Client: My target is a DUF4283 domain-containing protein from Fagaceae, possibly just one domain of it: MEKNSLVNTGLVGKLLSDRVINKNVIKAIILKAWRTSKSVQIVDLKENIFFFKFACEGDKKRILELGPWNIEGFPLILKRWHQNLSIEDMDFSSIPIWI

The starting design is an antibody Fv: VH: QVQLQESGPGLVAPSQSLSITCTVSGFSLTDYFVNWVRQPPGKGLEWLGMILPNDYKYYNSALKSRLSISKDNSKSQVFLKMNSLHTDDTARYYCAREGASGMDYWGQGTTVTVSS VL: DIVLTQSPASLSASVGETVTITCRASGNIYNNLAWYQQKQGKSPQLLVYYANNLEDGVPSRFSGSGSGTQYSLKINSLQPDDFGSYYCQHEDDIYTFGGGTKLEIK

Predicted starting complex, target first:
Amino acid sequence: MEKNSLVNTGLVGKLLSDRVINKNVIKAIILKAWRTSKSVQIVDLKENIFFFKFACEGDKKRILELGPWNIEGFPLILKRWHQNLSIEDMDFSSIPIWI
Amino acid sequence: QVQLQESGPGLVAPSQSLSITCTVSGFSLTDYFVNWVRQPPGKGLEWLGMILPNDYKYYNSALKSRLSISKDNSKSQVFLKMNSLHTDDTARYYCAREGASGMDYWGQGTTVTVSS
Amino acid sequence: DIVLTQSPASLSASVGETVTITCRASGNIYNNLAWYQQKQGKSPQLLVYYANNLEDGVPSRFSGSGSGTQYSLKINSLQPDDFGSYYCQHEDDIYTFGGGTKLEIK
Repeated sequence: MEKNSLVNTGLVGKLLSDRVINKNVIKAIILKAWRTSKSVQIVDLKENIFFFKFACEGDKKRILELGPWNIEGFPLILKRWHQNLSIEDMDFSSIPIWI
Repeated sequence: QVQLQESGPGLVAPSQSLSITCTVSGFSLTDYFVNWVRQPPGKGLEWLGMILPNDYKYYNSALKSRLSISKDNSKSQVFLKMNSLHTDDTARYYCAREGASGMDYWGQGTTVTVSS
Repeated sequence: DIVLTQSPASLSASVGETVTITCRASGNIYNNLAWYQQKQGKSPQLLVYYANNLEDGVPSRFSGSGSGTQYSLKINSLQPDDFGSYYCQHEDDIYTFGGGTKLEIK
């Protein structure tokens, strides 16, 4: 697996919120709370579902392992990228705690 | 070794559609974003859109109504389609792989000329 | 959409000089900014990602800096191989390139 592969450096997250939260608020809170050594890109996939692109695997592993995380008091549930990779899996049918 | 190669029609008439294929090797389309970028002669780079490993797509806002990106993971190919061509769409069209560090590998590009 | 304004549009400099190219974003882009170099007739090449990280194989005389809406690319001790065009690019849902800076030998 190449070091720049998004399997190594990406996470999918779902914010368990009954409302949509502004992406800039999410980014500000994440940059403050995660304190990654490098920046993180946030890509919207669905309502309250995001892809987090980390600059390095070390930052991703730390964030995944240090959970749980919260945004505006709502839980943020993180999954490894490849565990959710399919046309259908991005609706988080395999994440029972949010169903 | 990572490679991307664009293949397009060369010359296309106005109002017709453009189809370009990006054939990749040395990496899997399930593991990287692929971006499309164009450059009109003598001008700067313009981002057209991207496709994610899970088939999510993003497009340049000004061009979204005319663009479609798709891929076939098993053939290692990414496809760009642009409808309703204008002469202003004359450009060199690139595909580029995007990983953790950004667009780290680019194809050589293919020139498309839109002319009667 | 975020608009990136690069300055200057063109720049003449001599080998050995230090130059700085700037990129201003129309809103906060949270260091999601990359720099690309394009030599005439060639494909773009990644230089810097996430504002200040140097891509592998890029000489250390290149450096990126900035935060919020203001970003810079600095090239120390210009070499003949450094002449060409430079583009900043932001990485959000919609990507945008700056207008470019052409760096020419004086």

How does it sit on the target?

Consultant: Every structure and outcome here reflects a computed view of the interface, not a laboratory measurement. Numbering is sequential along each chain. The heavy chain covers the target's N-terminal stretch, including N4 and L6, and reaches D44, F51, K53 and W81. The light chain lies along target K38 to D44 and meets K23 and K27.

Client: Heavy-chain S101 hydrogen-bonds to target N4. What does S101T do?

Consultant: Computed binding goes up, making this the best design so far. Threonine only grazes target N4 and A55, but heavy-chain D31 now meets target Q83 and light-chain Y49 bonds to target K38, so the benefit may be indirect.

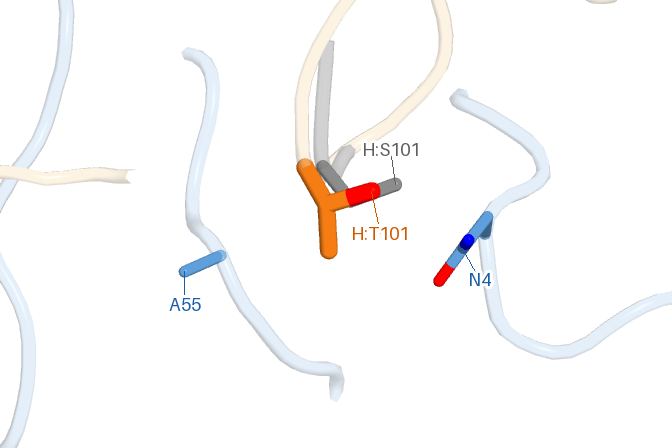
Heavy-chain S101T beside target N4 and A55, with the old side chain gray, the new one orange and target residues blue. These views use one predicted model apiece and draw its polar contacts as dashes; only those that persist from model to model count as bonds in the text.

Client: Light-chain N32 brushes target S39, V40 and Q41. What about N32L?

Consultant: The predicted effect is positive, and the substitution is kept. Leucine rests against target Q41, probably filling space that asparagine leaves open.

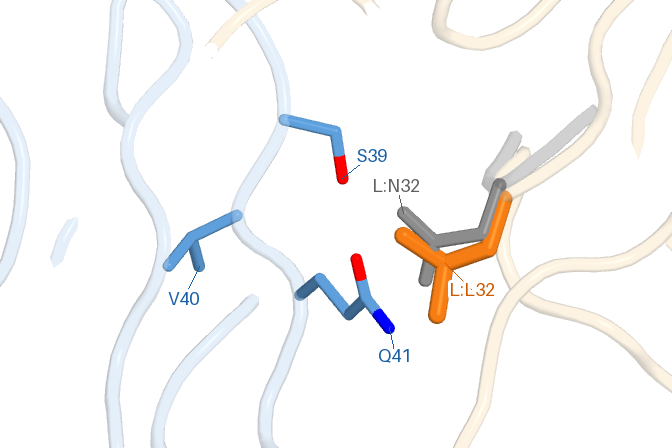
Light-chain N32L with target S39, V40 and Q41.

Client: Heavy-chain E98 forms a salt bridge with target K53. And E98F?

Consultant: Computed binding holds level, so glutamate stays. Phenylalanine lies against that lysine, perhaps trading charge attraction for comparable nonpolar contact.

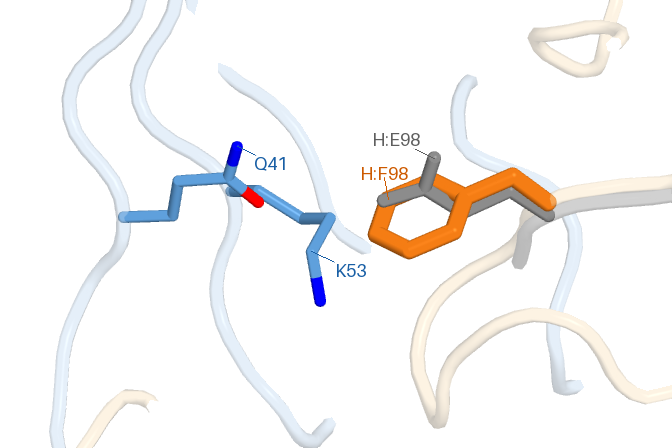
Heavy-chain E98F with target Q41 and K53.

Client: Heavy-chain P53 sits against target W81. How does P53K fare?

Consultant: Computed binding goes down sharply, and proline stays. The mutant cannot be placed reliably, so its contacts are unknown. A long, charged side chain may suit this aromatic patch poorly, or the loop may need proline's rigidity.

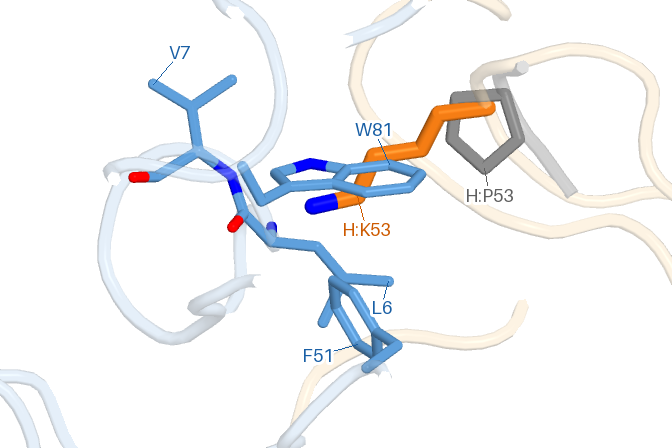
Heavy-chain P53K laid onto the earlier pose, with target L6, V7, F51 and W81.

Client: Heavy-chain D104 grazes target N4, and light-chain D56 pairs with target K3. What about D104Q with D56Y?

Consultant: The predicted effect is neutral, and neither is kept. Glutamine hydrogen-bonds to target N4, while tyrosine loses the salt bridge and finds no steady partner. Gain and loss may cancel.

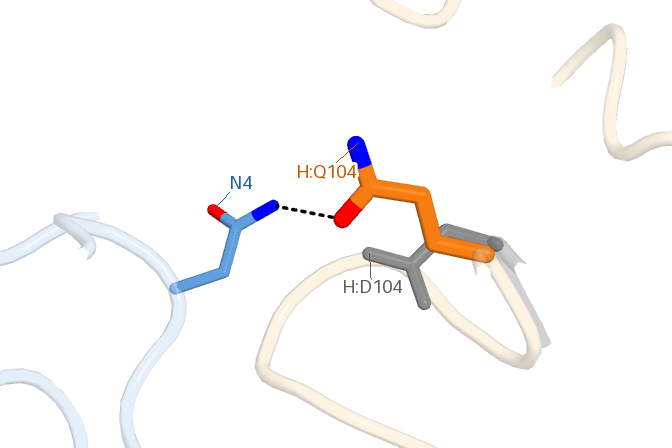
Heavy-chain D104Q with target N4.

Client: Light-chain Y50 contacts target S39, V40 and A55 and bonds to the K53 backbone. Light-chain D93 pairs with target K23 and bonds to the D44 backbone. What of Y50F with D93H?

Consultant: The predicted effect is strongly negative, so both are dropped. Phenylalanine lacks the hydroxyl for the target K53 bond, and histidine bonds to target K23 but loses D44. Either loss could be responsible.

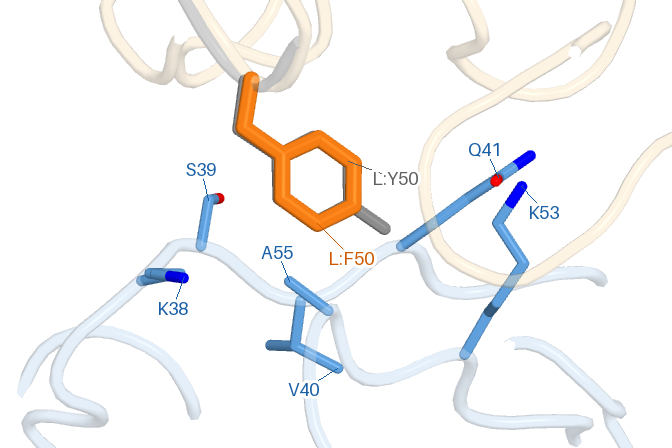
Light-chain Y50F with target K38 to Q41, K53 and A55.

Client: Light-chain D92 forms salt bridges with target K23 and K27, while light-chain D93 pairs with K23 close to the target's acidic D44. What happens with D92G and D93S?

Consultant: Computed binding goes up, and both carry forward. The salt bridges disappear, but glycine retains a backbone bond to target Q41, and serine bonds to target K27 and to both side chain and backbone of D44. Relief of like-charge repulsion is plausible, though neither substitution can be credited alone.

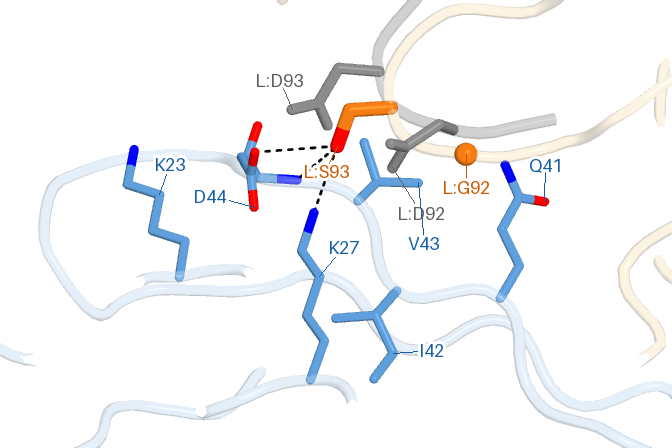
Light-chain D92G and D93S with target K23, K27 and Q41 to D44.

Client: Heavy-chain A100 nestles among target N4, T9 and A55, with a backbone bond to N4. Light-chain E91 touches target Q41. And A100E with E91D?

Consultant: Computed binding goes far down, and both are discarded. No dependable pose emerges. Glutamate may crowd alanine's small niche, but the light-chain substitution could also contribute.

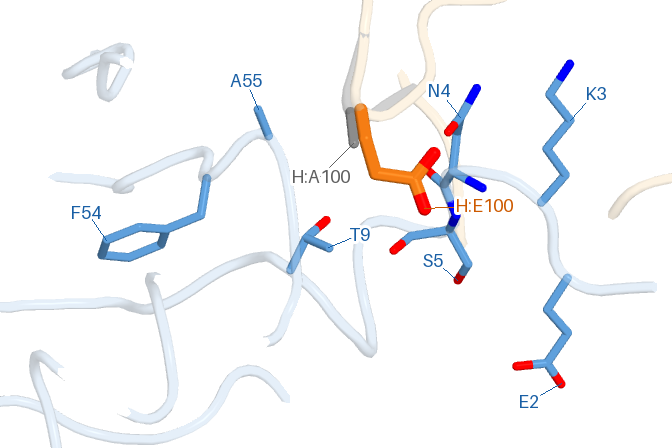
Heavy-chain A100E laid onto the earlier pose, with target residues including N4, T9 and A55.

Client: Heavy-chain T30 skims target W81 and Q83, and light-chain S93 bonds to target K27 and D44. What about T30P with S93A?

Consultant: The predicted effect is strongly negative, and neither stays. The pose is uncertain. Alanine removes a hydrogen-bonding hydroxyl and proline may distort CDR-H1, but their effects cannot be separated.

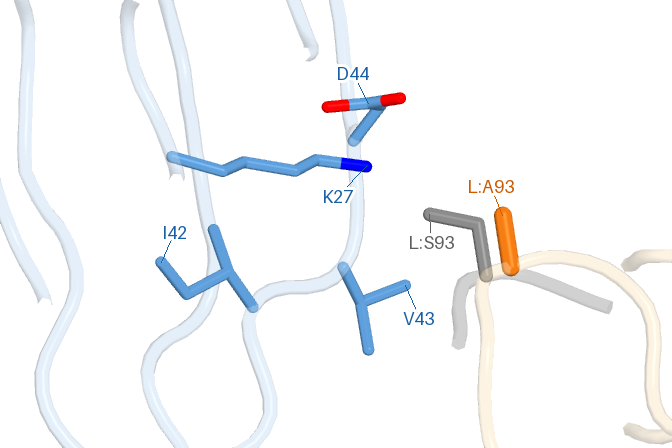
Light-chain S93A with target K27 and I42 to D44.

Client: Light-chain Y50 now lies against target K38, S39 and A55 and bonds to the Q41 and K53 backbones. How does Y50L do?

Consultant: Computed binding goes down steeply, so tyrosine remains. Leucine keeps target K38 and S39 but loses A55 and both bonds. The site apparently uses tyrosine's reach and polar tip.

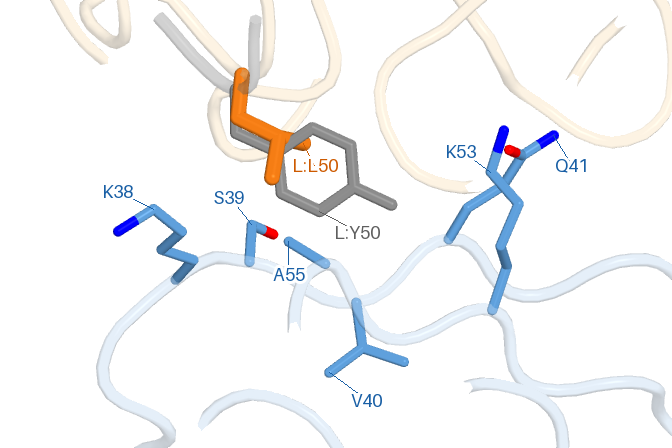
Light-chain Y50L with target K38 to Q41, K53 and A55.

Client: Heavy-chain Y58 contacts target V43 and D44 and bonds to the D44 backbone. And Y58H?

Consultant: The predicted effect is positive, and histidine joins the best design so far. It gives up target V43 but keeps both interactions with D44, which light-chain S93 now also rests against. A smaller polar ring may fit better beside this acid.

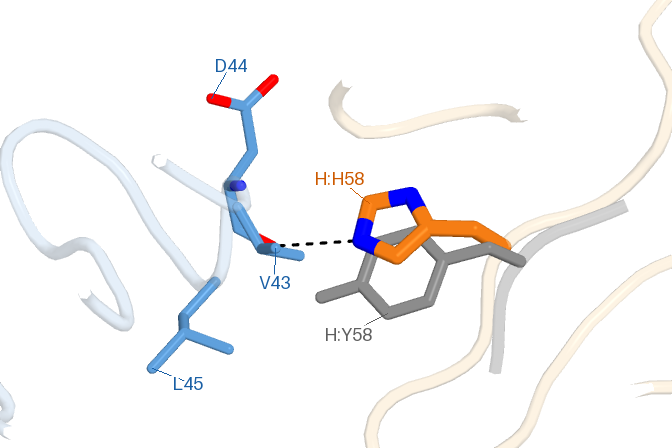
Heavy-chain Y58H with target V43, D44 and L45.

Client: Light-chain E91 leans on target Q41. What does E91P do?

Consultant: Computed binding goes down greatly, and glutamate stays. The pose shifts, leaving proline just brushing target I42 to D44. Heavy-chain H58, heavy-chain A100 and light-chain Y30 lose close contact with target D44, T9 and L31, respectively. Proline probably reshapes CDR-L3, disturbing both chains' fit.

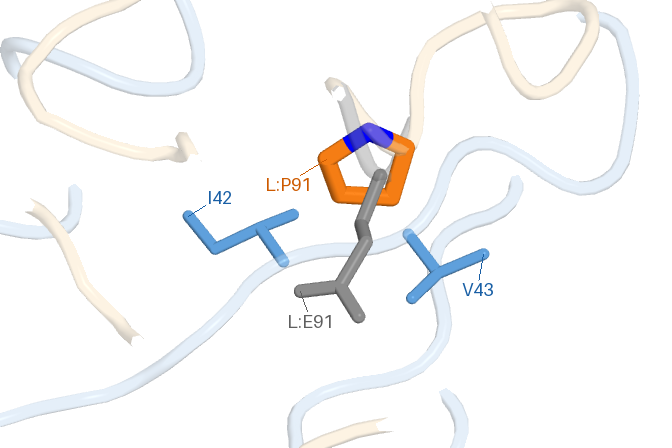
Light-chain E91P with target I42 and V43, the old binder laid onto the new pose.

Client: Heavy-chain D31 sits near the target's acidic E2, touches V7 and Q83, and bonds to Q83 and the L6 backbone. What about D31R?

Consultant: The predicted effect is strongly negative, so aspartate stays. Arginine keeps both bonds and the target V7 contact, losing only its snug fit against Q83. The contacts do not explain so large a drop.

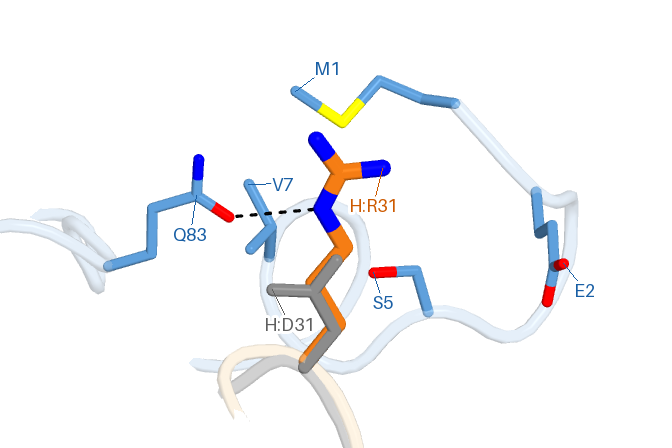
Heavy-chain D31R with target M1, E2, S5, V7 and Q83.

Client: Light-chain N31 only just reaches target S39. And N31S?

Consultant: Computed binding is essentially unchanged, and the mutant is set aside. Serine makes the same faint contact, suggesting a peripheral position.

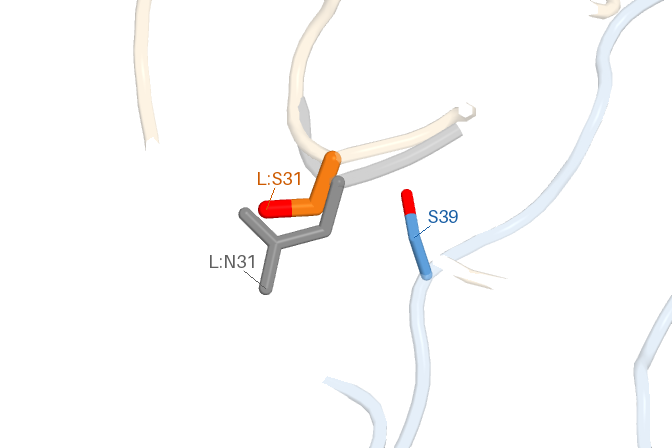
Light-chain N31S with target S39.

Client: Heavy-chain F33 sits among target L6, V43, F51 and K53. How does F33Y fare?

Consultant: The predicted effect is neutral, so phenylalanine remains. Tyrosine loses target V43, keeps the others and adds a hydrogen bond to Q41. The shared ring probably does most of the work.

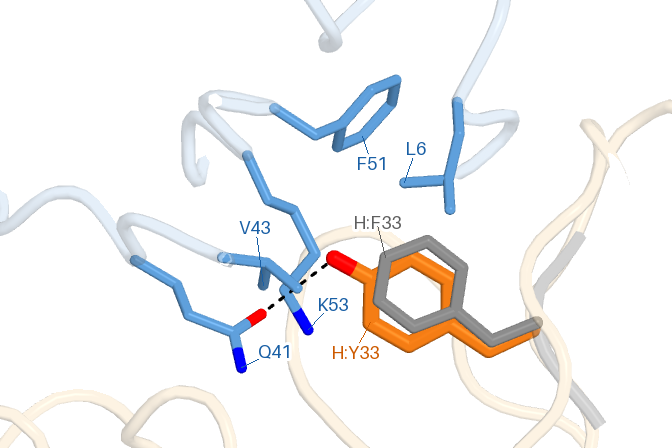
Heavy-chain F33Y with target L6, Q41, V43, F51 and K53.

Client: What about light-chain S93N, where serine bonds to target K27 and D44?

Consultant: Computed binding stays about the same, and serine is retained. Asparagine loses target K27 but preserves the D44 interactions, suggesting those matter more.

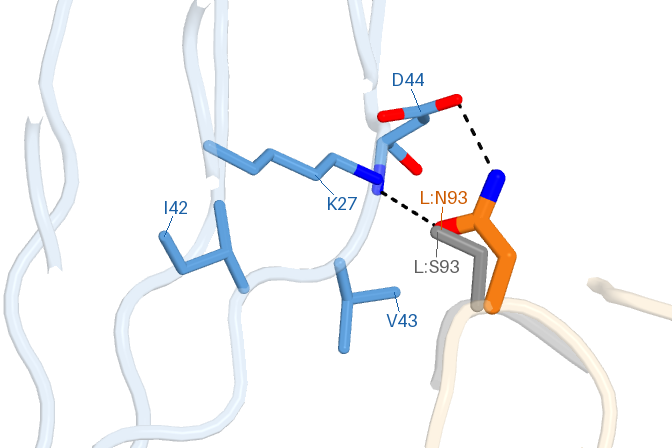
Light-chain S93N with target K27 and I42 to D44.

Client: And heavy-chain D31K, where aspartate contacts target L6, V7 and Q83, near E2?

Consultant: The predicted effect is neutral, and aspartate stays. Lysine keeps target L6 and V7 and forms a salt bridge with E2, while heavy-chain T30 takes over bonding to target Q83. Positive charge alone therefore seems not to explain arginine's result.

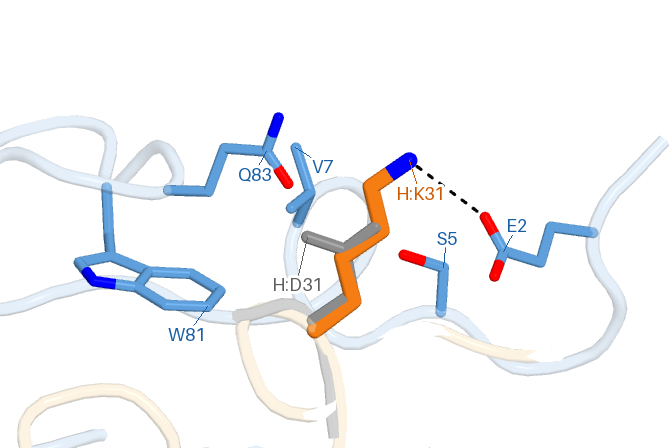
Heavy-chain D31K with target E2, S5, V7, W81 and Q83.

Client: Which design comes out best overall?

Consultant: The one carrying heavy-chain Y58H and S101T with light-chain N32L, D92G and D93S. Its computed binding is far above the start's, and its interface is confidently predicted: VH: QVQLQESGPGLVAPSQSLSITCTVSGFSLTDYFVNWVRQPPGKGLEWLGMILPNDYKHYNSALKSRLSISKDNSKSQVFLKMNSLHTDDTARYYCAREGATGMDYWGQGTTVTVSS VL: DIVLTQSPASLSASVGETVTITCRASGNIYNLLAWYQQKQGKSPQLLVYYANNLEDGVPSRFSGSGSGTQYSLKINSLQPDDFGSYYCQHEGSIYTFGGGTKLEIK

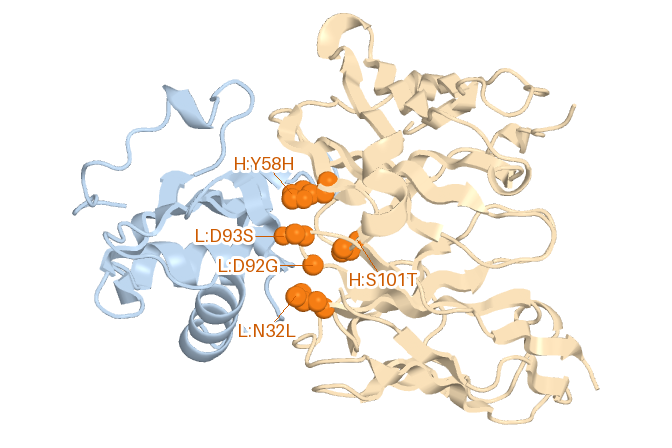
The final complex, with the target pale blue, the binder pale orange and side chains that differ from the start as orange spheres.

Client: What does this target want from a binder?

Consultant: On the heavy chain, the predictions favor an aromatic ring at 33 against target L6 and F51, proline at 53 against target W81, and histidine at 58 beside target D44. Heavy-chain D31 and A100 hold the target's N-terminal backbone, with threonine preferred over serine at 101, where it bonds to target N4 in the final design.

On the light chain, they favor leucine at 32 against target Q41, tyrosine at 50 reaching the target K53 backbone, and glycine at 92 together with serine or asparagine at 93 to hydrogen-bond with target D44.

They argue against heavy-chain P53K and D31R, light-chain Y50L and E91P, and the acidic pair at light-chain 92 and 93. Heavy-chain A100E and T30P and light-chain Y50F, E91D, D93H and S93A are suspect, but each appears only alongside another substitution.